User: The target is the bacterial putative mRNA interferase YoeB: MIYTIITSKSAEDVIKKWKKSNPKLFKKYQKIYHELVDHPRTGIGHPEALVGGNSILYSRHITAHDRIIYEIHDDVITVLILDVEGHYNDK

The starting binder is a nanobody: QLQLVESGGGLVQAGGSMRLSCAASRNIDIYTMGWHRQAPGKQRELVAKIIEDQPFYADSVKGRFTISRDNTKNTVYLQMNSLKVEDTAVYYCAARRFGYSYDYWGQGTQVTVSS

The two are predicted to dock like this:
């Protein structure tokens, strides 16, 4: 199944910065992105349904400290990427 | 709590146009907004939703209906053109906060399309 990917404005800004400042991180993001298009609930980075998100909110690790947080909208076959910054890391 | 109030419904002839409004009691920037409808004897169905700035439509309304939002007025619109008798239903505004699974619903507004 092919999901459409929508990125929140804040996440988009961070990803654009990674293109320039951290190409390795951007490549990892791209691998996850391609999995979100095909199979948003499985793949690399330990996809995990988050408690309190009622099985629509998911997390995957990009690195030990950075996570991608996203919503799955099965009714319109769309994933919303909410956050990719490390402010979700375990401070 | 988010409260949603629909307006703009009524009676319209087939082929006509109508615009629905949904006023939210607070800022809608972090909500997915949508319109659903329920005709008598049928299940409630998605008509349109808008995720960030991207609209999505049910096949039955593509090309005829347009969802839009004005975050400065906390309002979502549904422009309905080329109306058909089959579009007759109660139309409900719905909202879901990013990262949450439950929906807020308005009380609905009746749209009746006469031939």
């Amino acid at each position: 199944m092919i999901y459409t990917i929508i990125t929140s404005k804040s996440a988009e800004d961070v990803i654009k910065k990674w293109k320039k400042s951290n190409p390795k991180l951007f490549k990892k993001y791209q691998k996850i992105y391609h999995e979100l298009v095909d199979h948003p609930r499985t793949g690399i980075g330990h996809p995990e349904a988050l408690v309190g998100g009622n099985s629509i909110l998911y997390s995957r690790h990009i690195t030990a400290h950075d996570r991608i947080i996203y919503e799955i909208h099965d009714d319109v076959i769309t994933v919303l990427i909410l956050d990719v910054e490390g402010h979700y890391n375990d401070k | 709590q988010l409260q949603l109030v629909e307006s703009g419904g009524g009676l319209v002839q087939a082929g006509g146009s109508m615009r629905l409004s949904c006023a939210a009691s607070r800022n809608i920037d972090i909500y997915t907004m949508g319109w659903h409808r329920q005709a008598p004897g049928k299940q409630r169905e998605l008509v349109a939703k808008i995720i960030e700035d991207q609209p999505f439509y049910a096949d039955s309304v593509k090309g005829r209906f347009t969802i839009s939002r004005d975050n400065t007025k906390n309002t979502v619109y549904l422009q309905m053109n080329s109306l058909k008798v089959e579009d007759t239903a109660v139309y409900y505004c719905a909202a879901r906060r990013f990262g949450y699974s439950y929906d807020y619903w308005g009380q609905g507004t009746q749209v009746t399309v006469s031939s």

Where do they meet?

Model: The site centres on target strands carrying I6, T78, L80 and L82, alongside the more polar E71 and H73. The binder's CDR2 covers target I6 and reaches H73, D75 and V76, while its CDR3 meets target L80, L82, E71 and the loop around N54. Numbering is sequential along each chain and follows no antibody scheme. All structures and binding changes here are computed by a model, not measured.

User: In trial 1, what verdict would you give the binder substitution F98→M?

Model: Favourable; predicted binding goes up. In CDR3, F98 rests against target L80 and L82, whereas methionine keeps only L80. Elsewhere, binder S101 gains a hydrogen bond to the target G52 backbone and contact with G53, and binder K49 settles against target H73, although binder D53 loses its salt bridge to target K9. A flexible side chain may let the loop seat better. This becomes the running best.

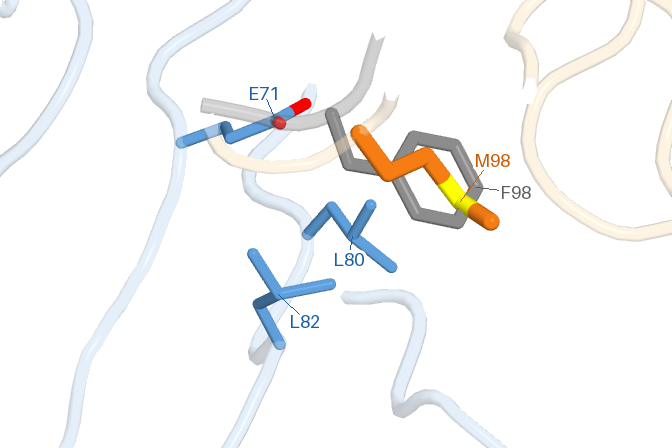
F98→M is shown near target E71, L80 and L82, with the old side chain gray, the new one orange and target residues blue. Only one of the repeated predictions is pictured each time, with dashes for its possible hydrogen bonds; the text follows the consensus of the predictions, so the two can differ.

User: Is R96→S, in trial 2, harmful or helpful?

Model: Harmful, according to the prediction. In the running best, this CDR3 arginine lies against target I56. Serine makes no lasting contact, and binder S101 lets go of target G52 and G53, suggesting that the long arginine helps position its neighbours. R96 stays.

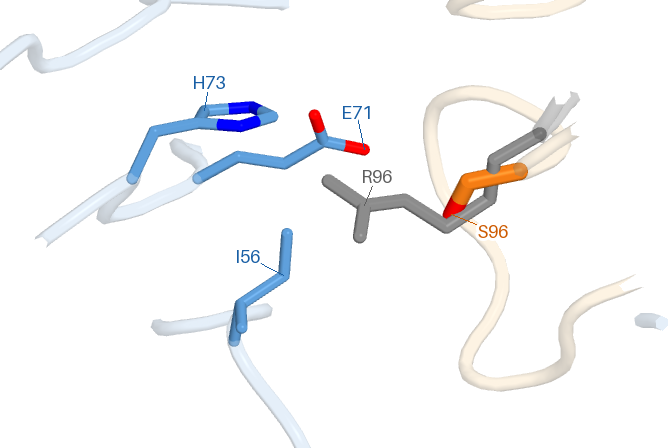
R96→S is shown with target I56, E71 and H73.

User: For trial 3, describe how the M98→W variant binds compared with the running best.

Model: It is predicted to bind more weakly. Methionine touches only target L80, while tryptophan adds S8, L82 and a backbone hydrogen bond to Y88. However, binder K49 and I51 lose their packing against target H73 and T78, respectively. The bulky ring may gain its contacts at the expense of the overall fit, and M98 stays.

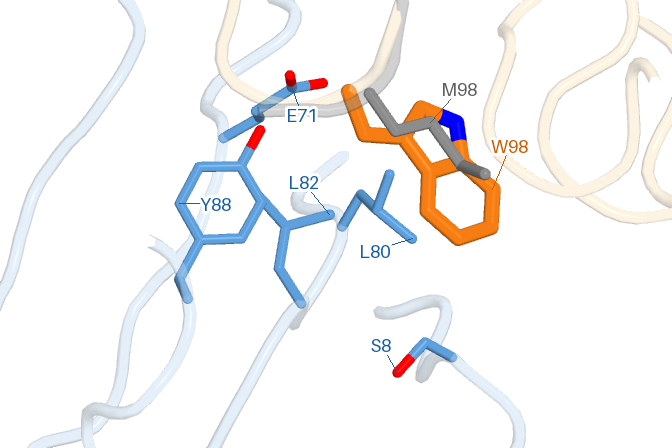
M98→W is shown with target S8, L80, L82 and Y88.

User: Does F56→V, in trial 4, make the binder less effective?

Model: No; it is modelled as about equally effective. The CDR2 phenylalanine spans target I6, V76 and T78. Valine reaches only V76, and binder M98 slips off target L80. The contacts do not explain why these losses cost so little. The running best keeps F56.

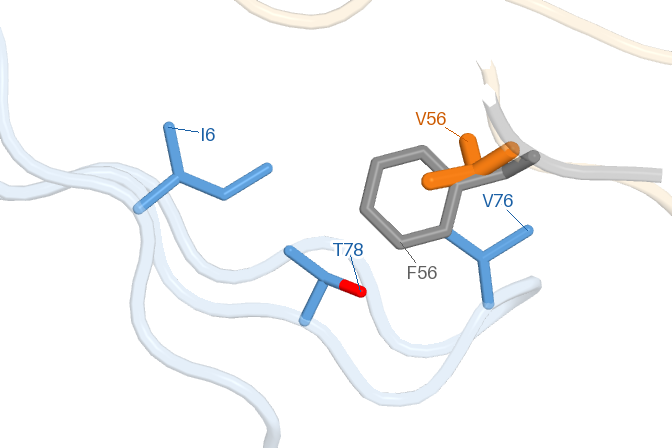
F56→V is shown with target I6, V76 and T78.

User: What is the verdict on trial 5, R96→S with S101→D?

Model: Strongly unfavourable; predicted binding falls sharply. The original residues engage target I56, G52 and G53, but the variant cannot be placed reliably, so its contacts are unknown. R96→S is already unfavourable alone; aspartate may add to the damage, though it is not tested separately. Neither is kept.

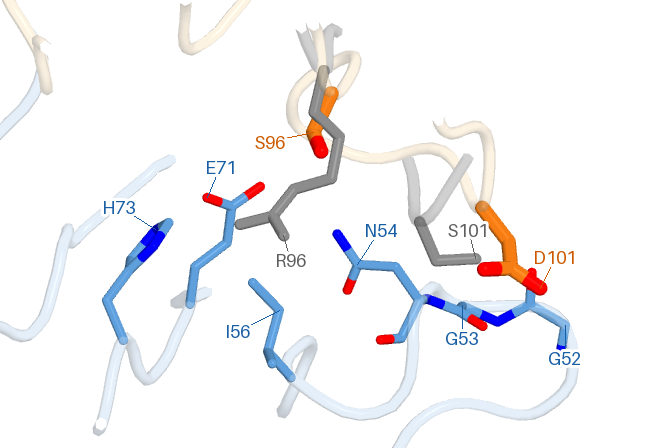
R96→S and S101→D are shown with target G52, G53, N54 and I56.

User: Does G99→D help or harm in trial 6?

Model: It harms predicted binding greatly. The backbone of this CDR3 glycine hydrogen-bonds to target E71, and with aspartate no dependable bound arrangement emerges. Adding a side chain could crowd the loop, and its negative charge could repel E71. G99 stays.

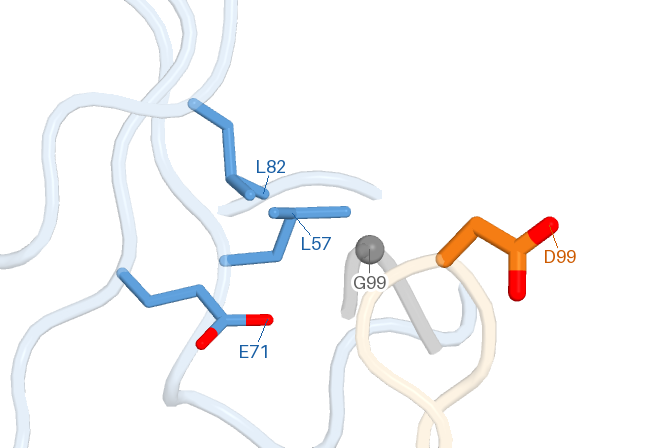
G99→D is shown with target L57, E71 and L82.

User: How does the E52→L variant of trial 7 compare with the running best?

Model: It binds more tightly in the model. The CDR2 glutamate touches target I6, while leucine lies against S8 and L80. A nonpolar side chain plausibly suits this largely hydrophobic patch better than a charge does, even though binder I51 loses contact with target T78. L52 joins M98 in the running best.

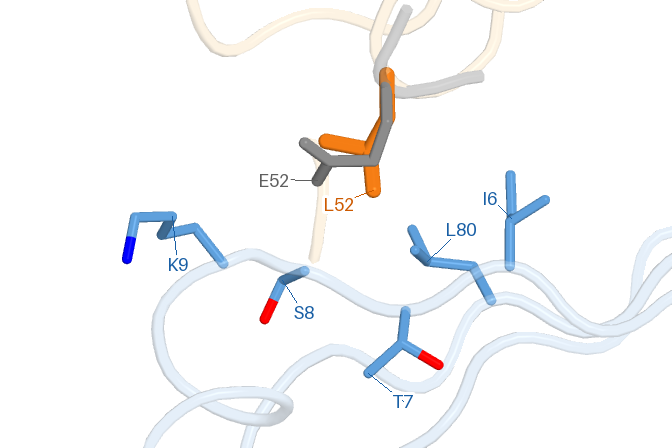
E52→L is shown with target I6, S8 and L80.

User: Do I30→D and L52→Y, in trial 8, render the binder less effective?

Model: No, more effective, by prediction. Binder position 30, in CDR1, has no stable contact before or after. Tyrosine keeps leucine's contacts with target S8 and L80 and adds I6. Binder M98 also reaches target L82, while binder K49 loses its packing against target H73. The ring's broader coverage is a plausible cause, but the two substitutions are not separated. Both are carried forward.

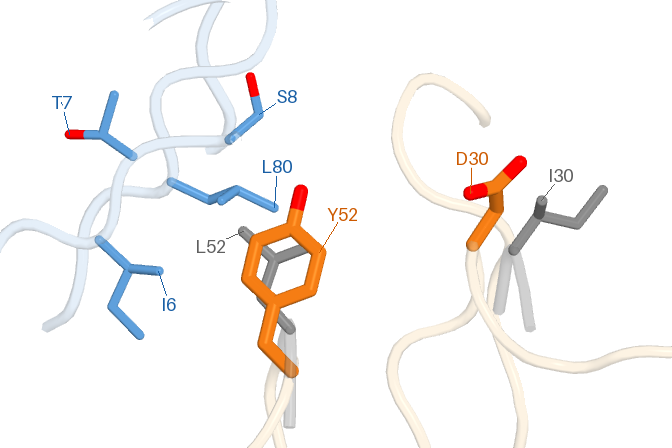
L52→Y and I30→D are shown with target I6, S8 and L80.

User: What verdict does I51→Y get in trial 9?

Model: Very unfavourable; computed binding drops steeply. This CDR2 isoleucine sits among target I6, H73 and L80. Tyrosine trades L80 for V76 and hydrogen-bonds to H73, but binder K49 and S101 lose their hydrogen bonds to target H73 and G52, and binder framework residue L46 leaves target D75. The ring seems too large to fit without disturbing the interface. I51 stays.

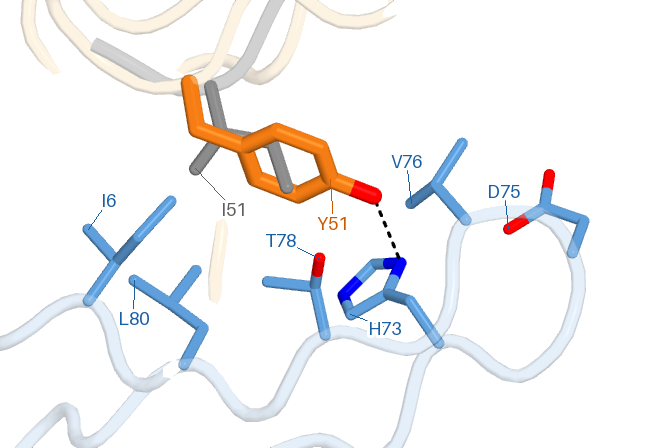
I51→Y is shown with target I6, H73, V76 and L80.

User: Is trial 10, T32→I with F56→I, harmful or helpful?

Model: Very harmful, the model suggests. In CDR1, T32 grazes target H73, and isoleucine only brushes E71, H73 and L80. Binder position 56 keeps target V76 but gives up I6 and T78. Binder L46, I51 and Y52 each lose contact too, with target D75, H73 and L80 respectively. The disruption cannot be assigned to either substitution, and both are dropped.

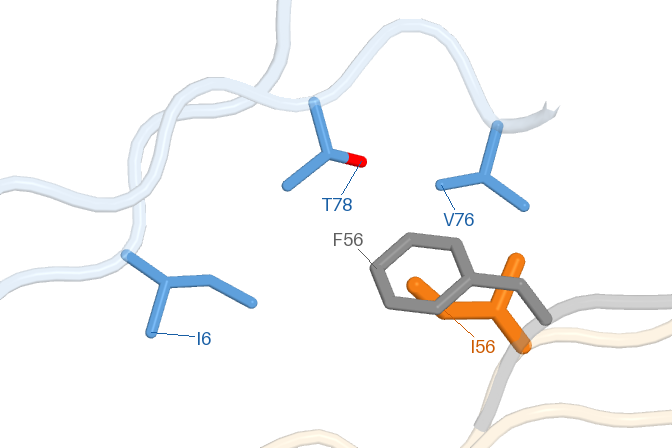
F56→I is shown with target I6, V76 and T78.

User: For trial 11, describe how S101→G compares with the running best.

Model: It is expected to bind about as well. Serine hydrogen-bonds to the target G52 backbone and touches G53, whereas glycine merely skims that loop. The hydrogen bond therefore appears dispensable, though the running best retains S101.

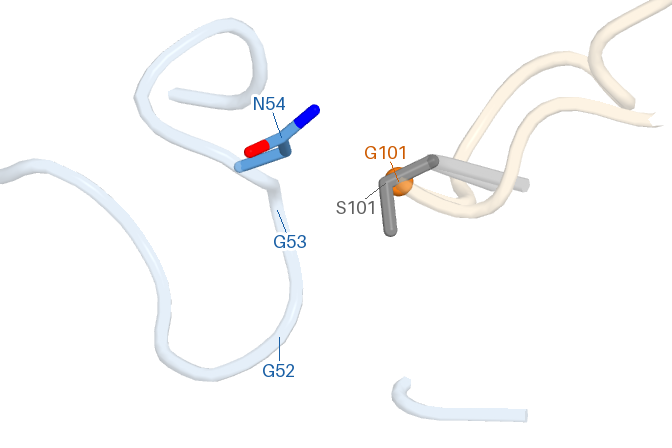
S101→G is shown with target G52, G53 and N54.

User: Does trial 12, F56→I with M98→F, leave the binder less effective?

Model: Yes, far less effective in the prediction. Binder position 56 loses target I6 but holds V76 and T78, and position 98 touches target L80 and L82 either way. Trial 1 favours methionine over phenylalanine, so both substitutions may contribute, but these modest contact changes do not explain so large a fall. Neither is kept.

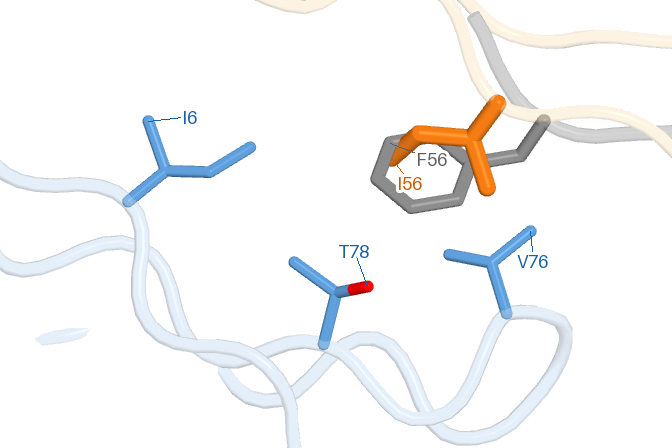
F56→I is shown beside target I6, V76 and T78.

User: What verdict would you give Y52→V with M98→K in trial 13?

Model: Unfavourable; modelled binding goes down. Valine keeps target I6 and L80 but loses S8. Lysine touches target L80 and L82 as methionine does, yet brings a charge to those leucines. Either the reduced coverage or the charge could be responsible, and the running best is unchanged.

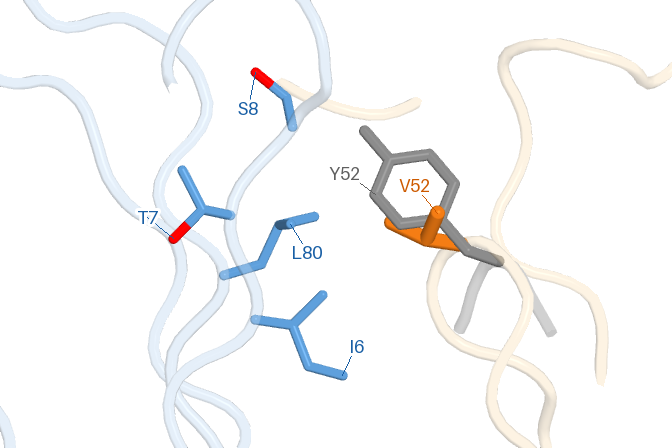
Y52→V is shown with target I6, S8 and L80.

User: Is R97→Q harmful or helpful in trial 14?

Model: Neither, as far as the prediction goes. Arginine and glutamine both make only glancing contact with target E71, so this CDR3 charge seems to contribute little. R97 stays.

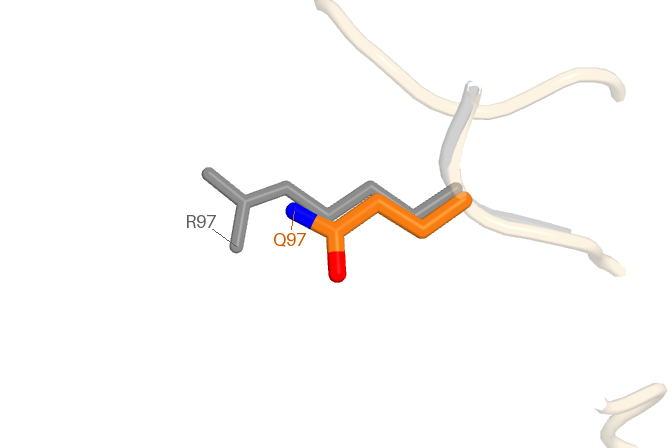
R97→Q is shown with no target residue close enough to be drawn.

User: How does trial 15, D53→T with Q54→K, compare with the running best?

Model: Its predicted binding is much the same. In CDR2, neither aspartate nor threonine at position 53 holds on to the target, and lysine at 54 leans on target I6 just as glutamine does. The pair is not adopted.

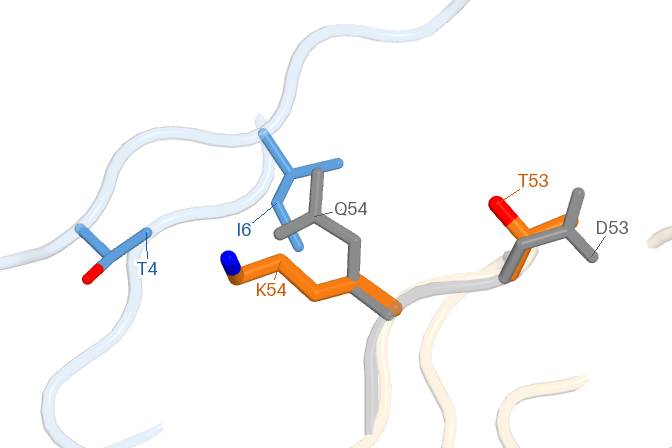
Q54→K and D53→T are shown with target T4 and I6.

User: Does I51→W, in trial 16, render the binder less effective?

Model: Yes, much less effective, by the model's estimate. Isoleucine nestles against target I6, H73 and L80, while the tryptophan variant has no trustworthy placement. Together with the tyrosine result, this suggests a space too tight for large aromatic rings. I51 stays.

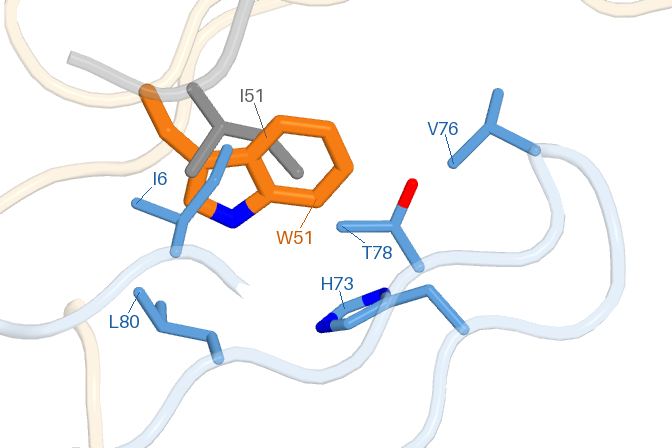
I51→W is shown with target I6, H73 and L80.

User: What is your verdict on Y52→E in trial 17?

Model: Unfavourable; predicted binding declines. Tyrosine covers target I6, S8 and L80, but glutamate keeps only I6, and binder M98 loses target L82. Binder K49 and I51 regain packing against target H73 and T78, evidently without compensating. As in trial 7, the patch seems to prefer an uncharged side chain that reaches L80. Y52 stays.

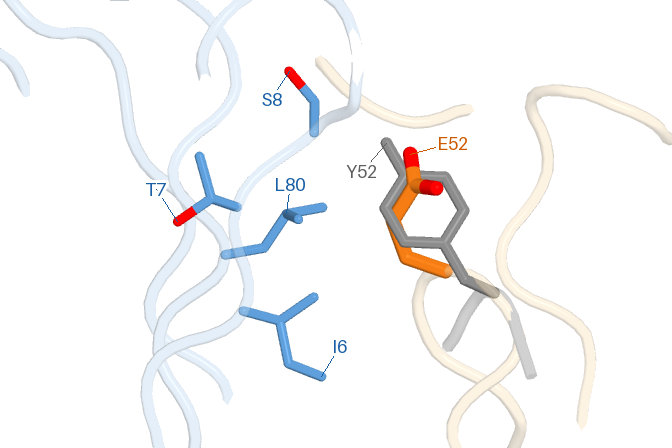
Y52→E is shown with target I6, S8 and L80.

User: Are Q54→K and R97→P, together in trial 18, harmful or helpful?

Model: Neither, apparently; computed binding is about level. Lysine preserves glutamine's contact with target I6, and proline, like arginine, hardly reaches target E71. The loop seems to tolerate even proline's restricted backbone here. Neither substitution is carried forward.

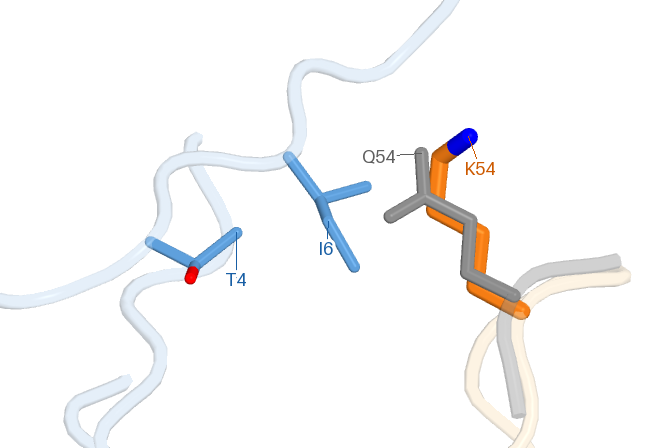
Q54→K is shown with target T4 and I6.

User: Which design is best overall?

Model: The design from trial 8, carrying I30→D, E52→Y and F98→M. It is predicted to bind far better than the start, with a confidently modelled interface.

Its sequence is: QLQLVESGGGLVQAGGSMRLSCAASRNIDDYTMGWHRQAPGKQRELVAKIIYDQPFYADSVKGRFTISRDNTKNTVYLQMNSLKVEDTAVYYCAARRMGYSYDYWGQGTQVTVSS

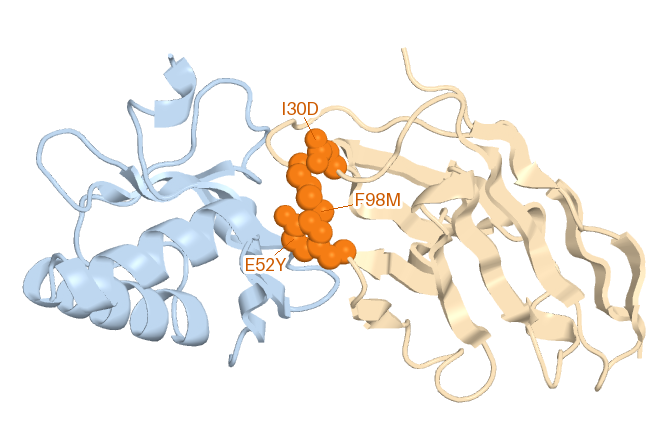
The whole final complex is shown with the target pale blue, the binder pale orange and the side chains that differ from the start as orange spheres.

User: What does this target want from a binder?

Model: The predictions favour well-fitted, largely nonpolar coverage of target I6, L80 and L82. On the binder, that means compact isoleucine at 51, a sizeable uncharged residue such as tyrosine or leucine at 52, and flexible methionine at 98. Binder F56 extends the coverage to target V76 and T78; valine is tolerated there, although both pairs containing isoleucine fare badly.

Around that core, the predictions favour binder R96 against target I56 and binder G99, whose backbone bonds to target E71. Binder K49 supplies a hydrogen bond to target H73 and a salt bridge to D75, though no substitution tests it. Binder positions 53, 54, 97 and 101 accept the replacements tried.

The predictions argue against aromatic rings at binder positions 51 and 98, acidic residues at 52 and 99, and shortening R96 to serine. New contacts at one position are worth judging alongside what the rest of the interface loses.